Antibody Fv variants against a PqqD family protein

The target is a PqqD family protein of the HPr-rel-A system from Nitrosomonadaceae. Its site is a mostly helical surface bordered by loops and strands.

Target sequence: MSTHSFWQSNNFQTLLIEDWGDEYTVFQPDSGKTHYLNQMSMHILSFLNQHSASVFDISSHLGEQFEQNSDKEFQQNIQKILYHLDALGLIKKVK

Starting antibody Fv: VH: QVQLVQSGAEVKKPGASVKVSCKGSGYDFIDHIMHWVRQAPGQRLEWIGEINPAIDQTRYNQKFKGRVTLTVDISASTAYMELSSLRSEDTAVYYCARISKPTFVIDIWGQGTLVTVSS VL: DVVMTQSPLSLPVTPGEPASISCRSSQSVRELGFSDQLNWYLQKPGQSPQLLIYGASKRASGVPDRFSGSGSGTDFTLKISRVEAEDVGVYYCMQDFEYPLTFGQGTKVEIK

Numbering runs sequentially along each chain. The site includes the target's helical stretches from Q39 to Q50 and from D57 to Q65, with H51 and S52 in the loop between them. All structures and outcomes are computed rather than measured, so each statement about binding is a prediction from a score of the modelled interface. Every trial modifies the best design so far, called the incumbent.

Trial 1 makes heavy-chain F104D, in CDR-H3, and the variant is far less likely to bind, by the model. The phenylalanine rests against target F47, H51, D57 and H61. The aspartate variant cannot be placed reliably, so its contacts are unknown. A short, negatively charged side chain probably suits neither the aromatic rings nor the acidic D57.

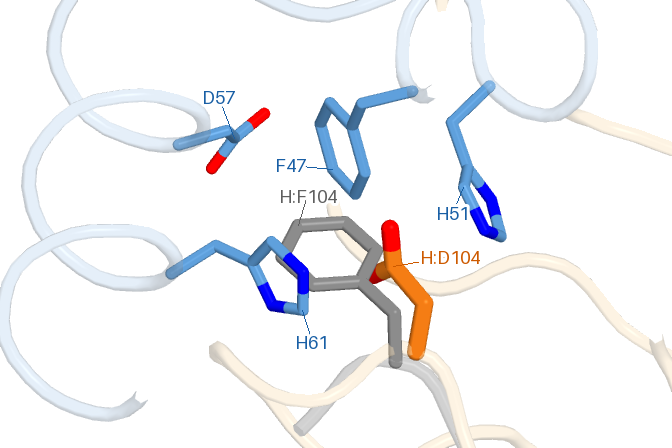
Heavy-chain F104D is laid onto the earlier design's pose, with the old side chain gray, the new one orange, and target F47, H51, D57 and H61 blue. In every panel, a dashed line is a polar contact in that particular model; some don't hold up in repeat predictions, and the text doesn't count them.

Trial 2, heavy-chain F104L, is far inferior by the score. Again no trustworthy pose emerges. Leucine is hydrophobic but lacks a flat ring, which suggests that this patch of the target needs more than a nonpolar partner.

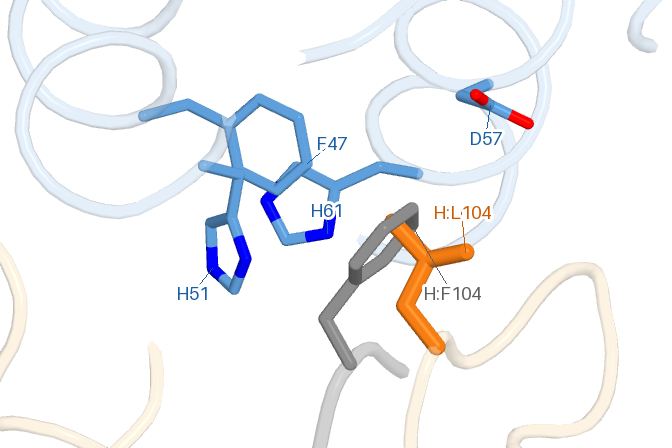
Heavy-chain F104L is shown with target F47, H51, D57 and H61.

Trial 3 makes heavy-chain N52Q, in CDR-H2, and the modelled interaction gets stronger. Asparagine only grazes target S52, whereas glutamine lies against it and hydrogen-bonds to its backbone. The extra methylene plausibly brings the amide within reach. Elsewhere, heavy-chain Q57 gains a hydrogen bond to target Q8, heavy-chain K101 settles against target D57, and light-chain F34 meets target F66. This variant becomes the incumbent.

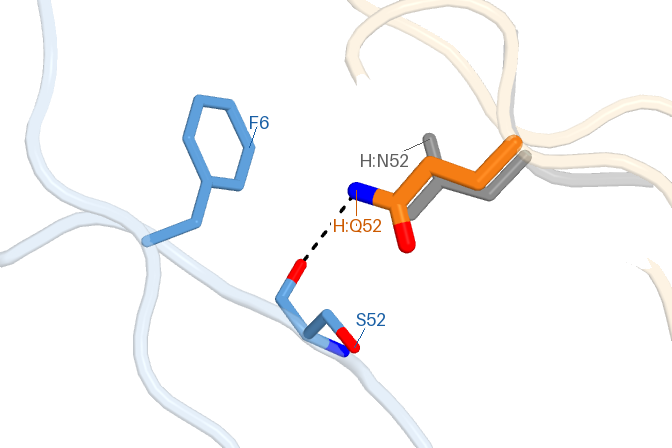
Heavy-chain N52Q is shown with target F6 and S52.

Trial 4, heavy-chain A54W + light-chain G33Y, scores about level with the incumbent. In CDR-H2, tryptophan keeps alanine's contact with target F6 and adds target S52. In CDR-L1, glycine's backbone hydrogen bond to target Y24 gives way to tyrosine packing against target D19. The changes may be individually neutral or may cancel, and neither is kept.

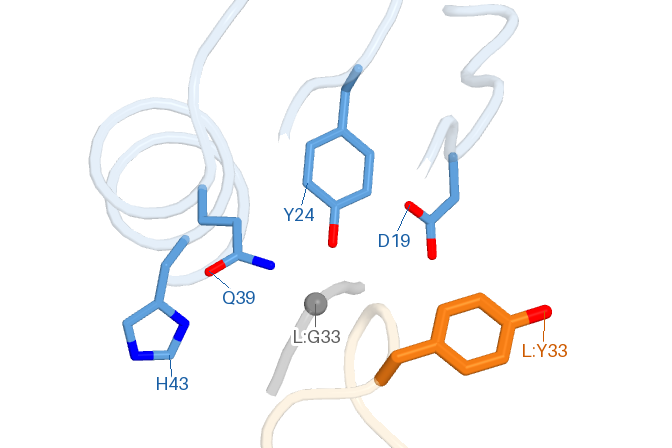
Light-chain G33Y is shown with target D19, Y24, Q39 and H43.

Trial 5 makes light-chain F97Y, in CDR-L3, and the modelled interaction is essentially unchanged. Both residues hydrogen-bond to target Q50 through their backbone, which should not depend on a ring hydroxyl. New CDR-L1 contacts with target M42 and Q65 bring no evident benefit, and the incumbent stays.

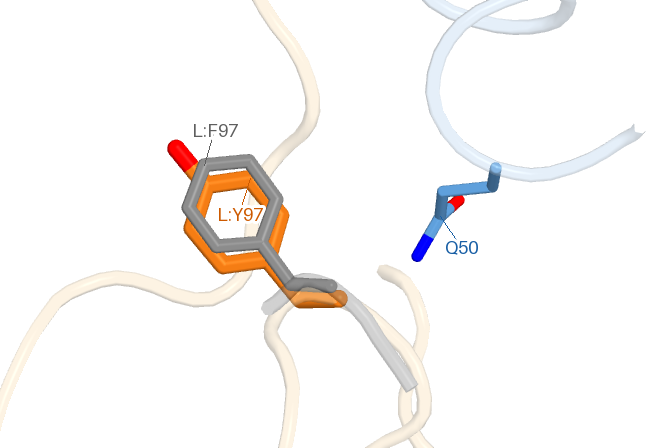
Light-chain F97Y is shown beside target Q50.

Trial 6, light-chain Q37K in CDR-L1, is superior by the score. Glutamine hydrogen-bonds to target Q50, while lysine only brushes it, and heavy-chain K101 also loses its packing against target D57. These contacts do not explain the gain. The incumbent now carries heavy-chain N52Q + light-chain Q37K.

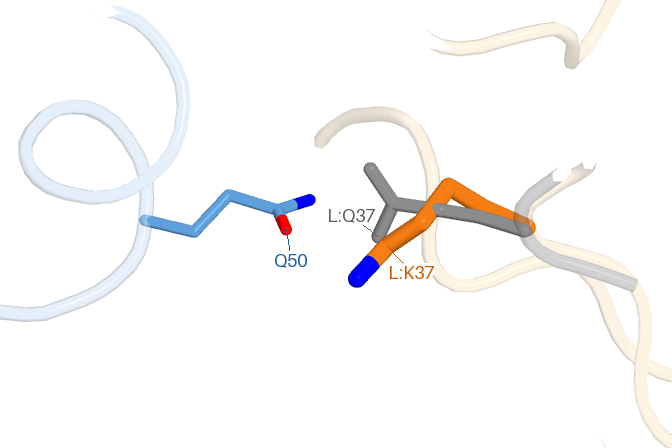
Light-chain Q37K is shown beside target Q50.

Trial 7 makes light-chain S35Q, in CDR-L1, leaving the design about as likely to bind, by the model. Serine scarcely reaches target Q65, and the longer glutamine hydrogen-bonds to it. Such a bond may do little more than replace one with water. The change is not kept.

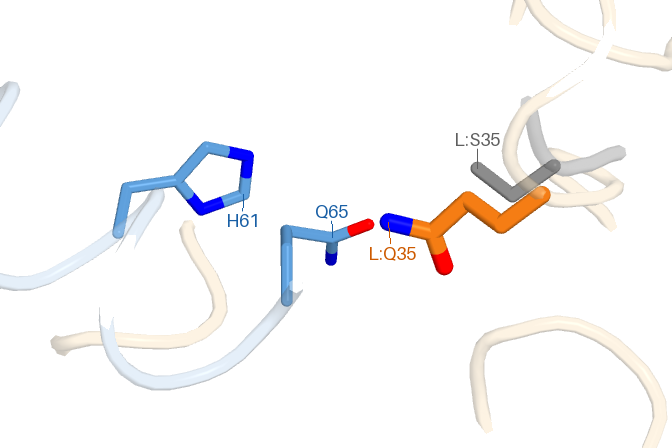
Light-chain S35Q is shown with target H61 and Q65.

In trial 8, heavy-chain F104V + light-chain S35K, the modelled interaction gets much weaker. Valine still touches target F47, H51 and H61 but loses D57. Lysine lies against target Q65, closer than serine did, and the salt bridge from light-chain K58 to target E64 disappears. Trials 1 and 2 make the missing ring the likelier cause, though this pair does not isolate it.

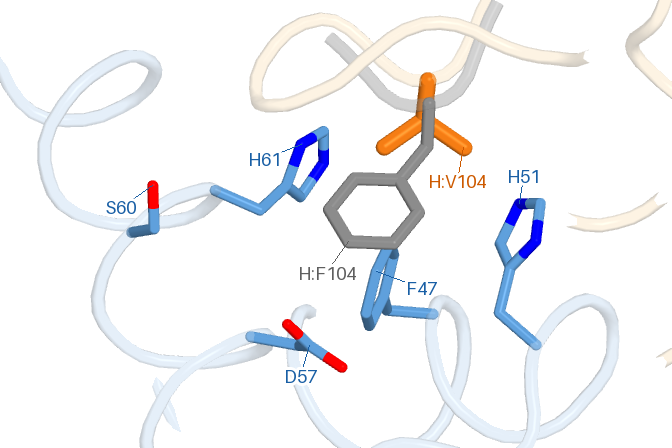
Heavy-chain F104V is shown with target F47, H51, D57, S60 and H61.

Trial 9, heavy-chain F104A + light-chain S35H, is far inferior by the score. Alanine retains target F47 and H51 but loses D57 and H61. Histidine packs against target H43 and Q65, and heavy-chain I33 picks up target H51. A methyl group probably cannot span the two helices as the ring does, although the histidine could share in the loss.

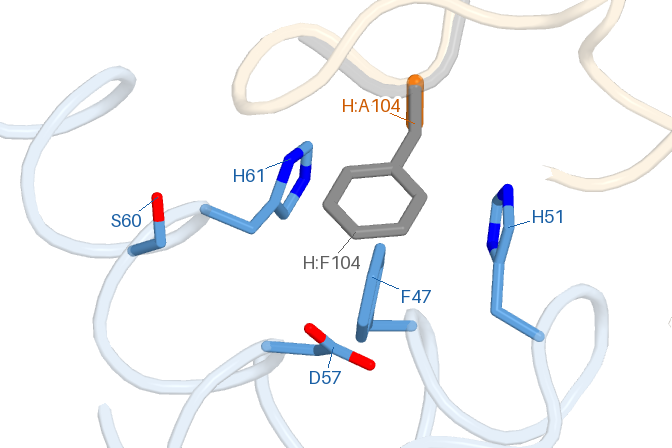
Heavy-chain F104A is shown with target F47, H51, D57, S60 and H61.

Trial 10 combines heavy-chain T103S + light-chain E31D, and the score hardly moves. In CDR-H3, serine skims target H61 and E64 just as threonine does. In CDR-L1, aspartate keeps glutamate's hydrogen bond to target S46 but not its packing. The light-chain K58 bridge to target E64 is lost here too, so its loss alone seems insufficient to explain trial 8. Neither change is kept.

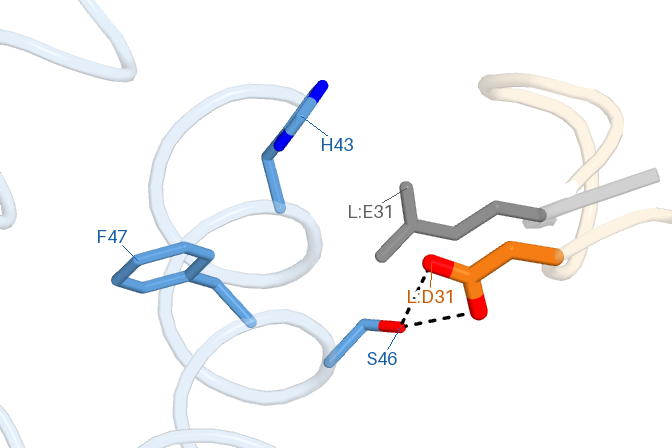
Light-chain E31D is shown with target H43, S46 and F47.

Trial 11 repeats heavy-chain F104L on the present incumbent, and the model finds it far less likely to bind. This time there is a pose, in which leucine holds target F47 and H61 but gives up H51 and D57. Heavy-chain I33 gains contact with target H51, and the light-chain K58 bridge drops out. As a single change, it supports the inference that the breadth of the ring matters.

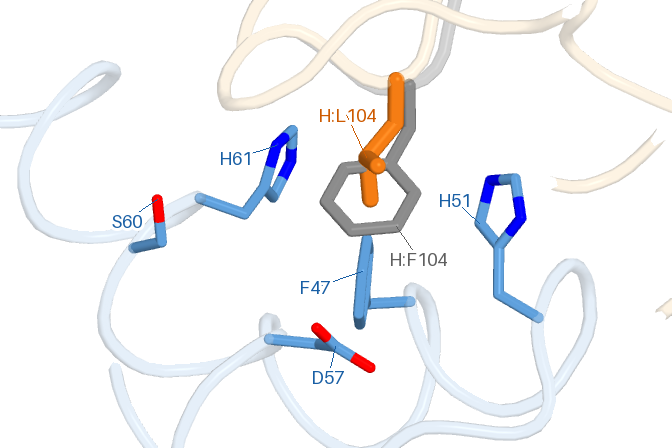
Heavy-chain F104L is shown with target F47, H51, D57, S60 and H61.

Trial 12, light-chain F34Y in CDR-L1, roughly ties by the score. Phenylalanine lies against target Y24, M42 and H43, while tyrosine keeps H43 and trades the others for F66. This surface seems to accept a ring in more than one arrangement. The incumbent stays.

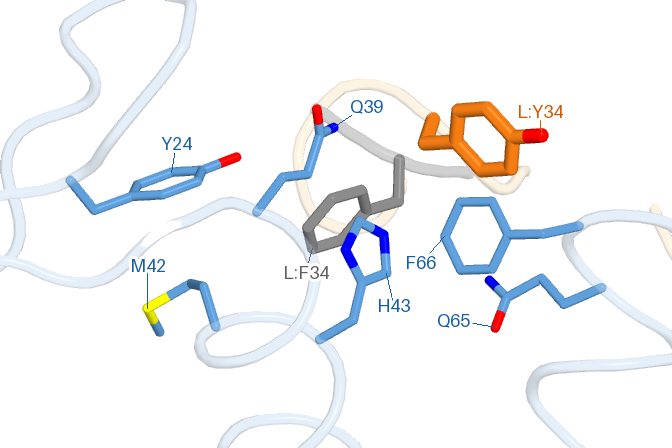
Light-chain F34Y is shown with target Y24, Q39, M42, H43, Q65 and F66.

Trial 13 makes heavy-chain P102N, in CDR-H3, and the modelled interaction gets weaker. The backbone hydrogen bond to target H61 survives, but proline's packing against target S60 and E64 goes. Also lost are the salt bridge from heavy-chain K101 to target D57, the light-chain K58 bridge, and the heavy-chain Q57 bond to target Q8. Proline restricts the backbone, so it may hold the loop in shape as well as supplying contact.

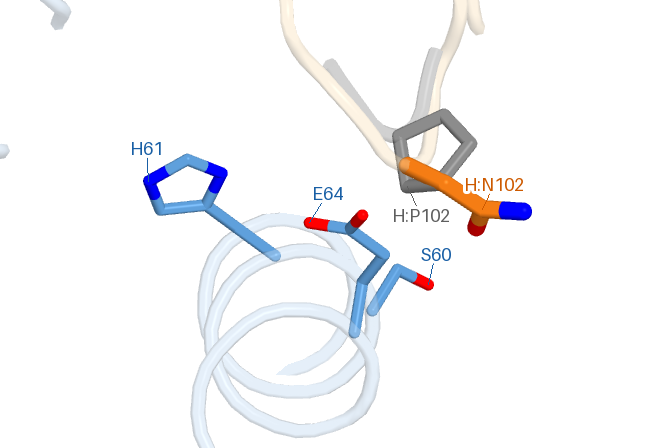
Heavy-chain P102N is shown with target S60, H61 and E64.

Trial 14, light-chain F34W, is about as likely to bind as the incumbent, by the model. Tryptophan gives up target Y24 and M42, but packs against target H43 and hydrogen-bonds to it. All three aromatics tried here keep H43, which may be why they fare alike. Phenylalanine remains.

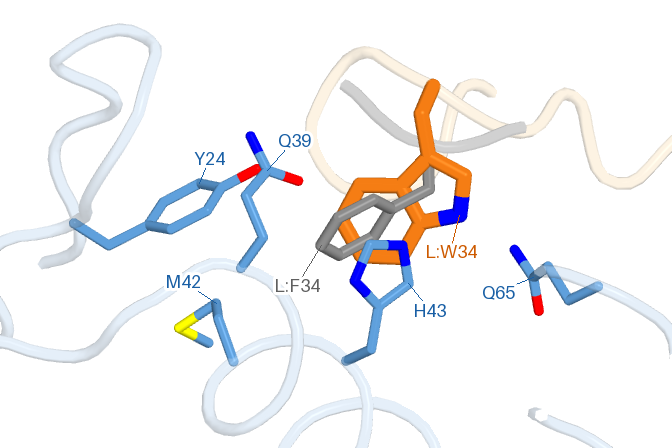
Light-chain F34W is shown with target Y24, Q39, M42, H43 and Q65.

Trial 15 makes light-chain Y99S, in CDR-L3, with no appreciable effect on the score. Tyrosine leans on target Q50 and hydrogen-bonds to its backbone, whereas serine makes no lasting contact. The bonds from light-chain D96 to target Q50 and from heavy-chain Q57 to target Q8 also vanish. The contacts do not explain why this costs so little. The change is not kept.

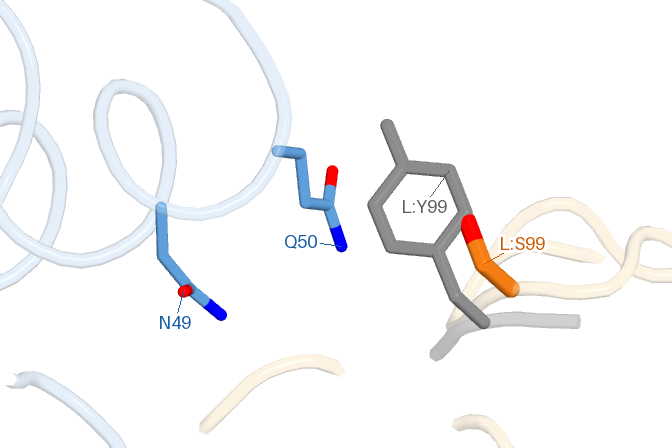
Light-chain Y99S is shown with target N49 and Q50.

In trial 16, light-chain E98R in CDR-L3, the modelled interaction holds about steady. Glutamate only grazes target Q50, and arginine has no consistent partner. The position is probably too peripheral for a charge reversal to register, and the incumbent stays.

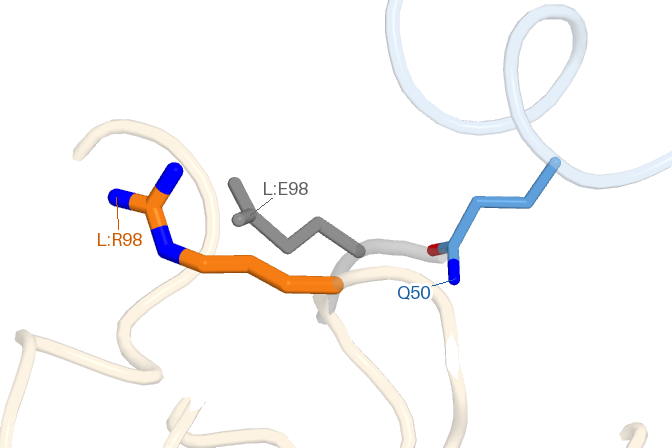
Light-chain E98R is shown beside target Q50.

Trial 17, heavy-chain I99L + light-chain G33S, is more likely to bind, by the model. In CDR-H3, isoleucine has no stable target contact, while leucine just reaches target H51. In CDR-L1, glycine's faint contacts with target D19 and Y24 become serine's faint contacts with Y24 and Q39. The light-chain K58 bridge is lost. These shifts do not explain the gain, and neither change can be credited alone. Both are kept.

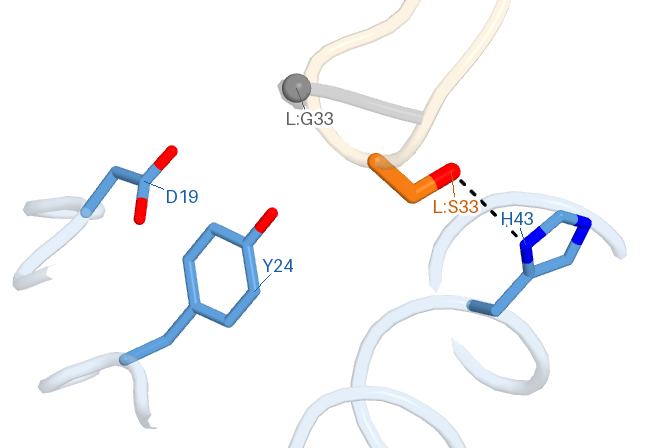
Light-chain G33S is shown with target D19, Y24 and H43.

The best design overall carries heavy-chain N52Q + I99L and light-chain G33S + Q37K. It is far superior to the start by the score, and its interface is predicted with confidence.

Final sequence: VH: QVQLVQSGAEVKKPGASVKVSCKGSGYDFIDHIMHWVRQAPGQRLEWIGEIQPAIDQTRYNQKFKGRVTLTVDISASTAYMELSSLRSEDTAVYYCARLSKPTFVIDIWGQGTLVTVSS VL: DVVMTQSPLSLPVTPGEPASISCRSSQSVRELSFSDKLNWYLQKPGQSPQLLIYGASKRASGVPDRFSGSGSGTDFTLKISRVEAEDVGVYYCMQDFEYPLTFGQGTKVEIK

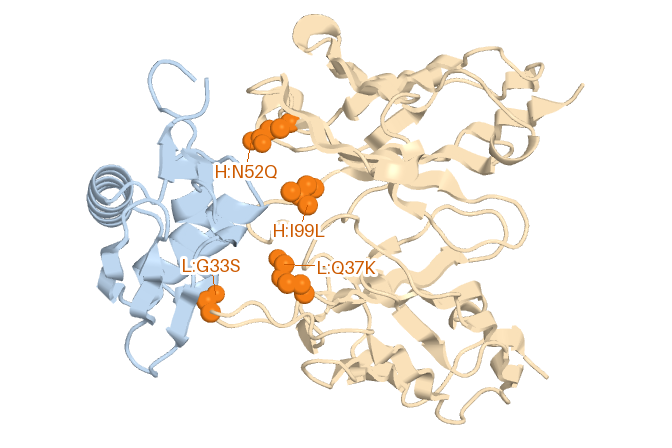
The whole final complex is shown with the target pale blue, the binder pale orange, and side chains that differ from the start as orange spheres.

The predictions favor a binder anchored by CDR-H3. Heavy-chain F104 supplies a broad aromatic ring against target F47, H51, D57 and H61. Nearby, heavy-chain P102 sets a rigid proline against target S60, and heavy-chain K101, never varied here, pairs its positive charge with target D57. In CDR-H2, glutamine is favored over asparagine at heavy-chain 52, apparently for its reach to the backbone of target S52. Lysine at light-chain 37 is also favored, as is heavy-chain L99 together with light-chain S33, for reasons the contacts leave open.

The light-chain side looks more tolerant. Its position 34 accepts phenylalanine, tyrosine or tryptophan against target H43, and the CDR-L3 changes tried near target Q50 make little predicted difference. The predictions argue against a smaller, nonaromatic or acidic residue at heavy-chain 104, against asparagine in place of heavy-chain P102, and against assuming that an added hydrogen bond or a bulkier side chain will strengthen the modelled interaction.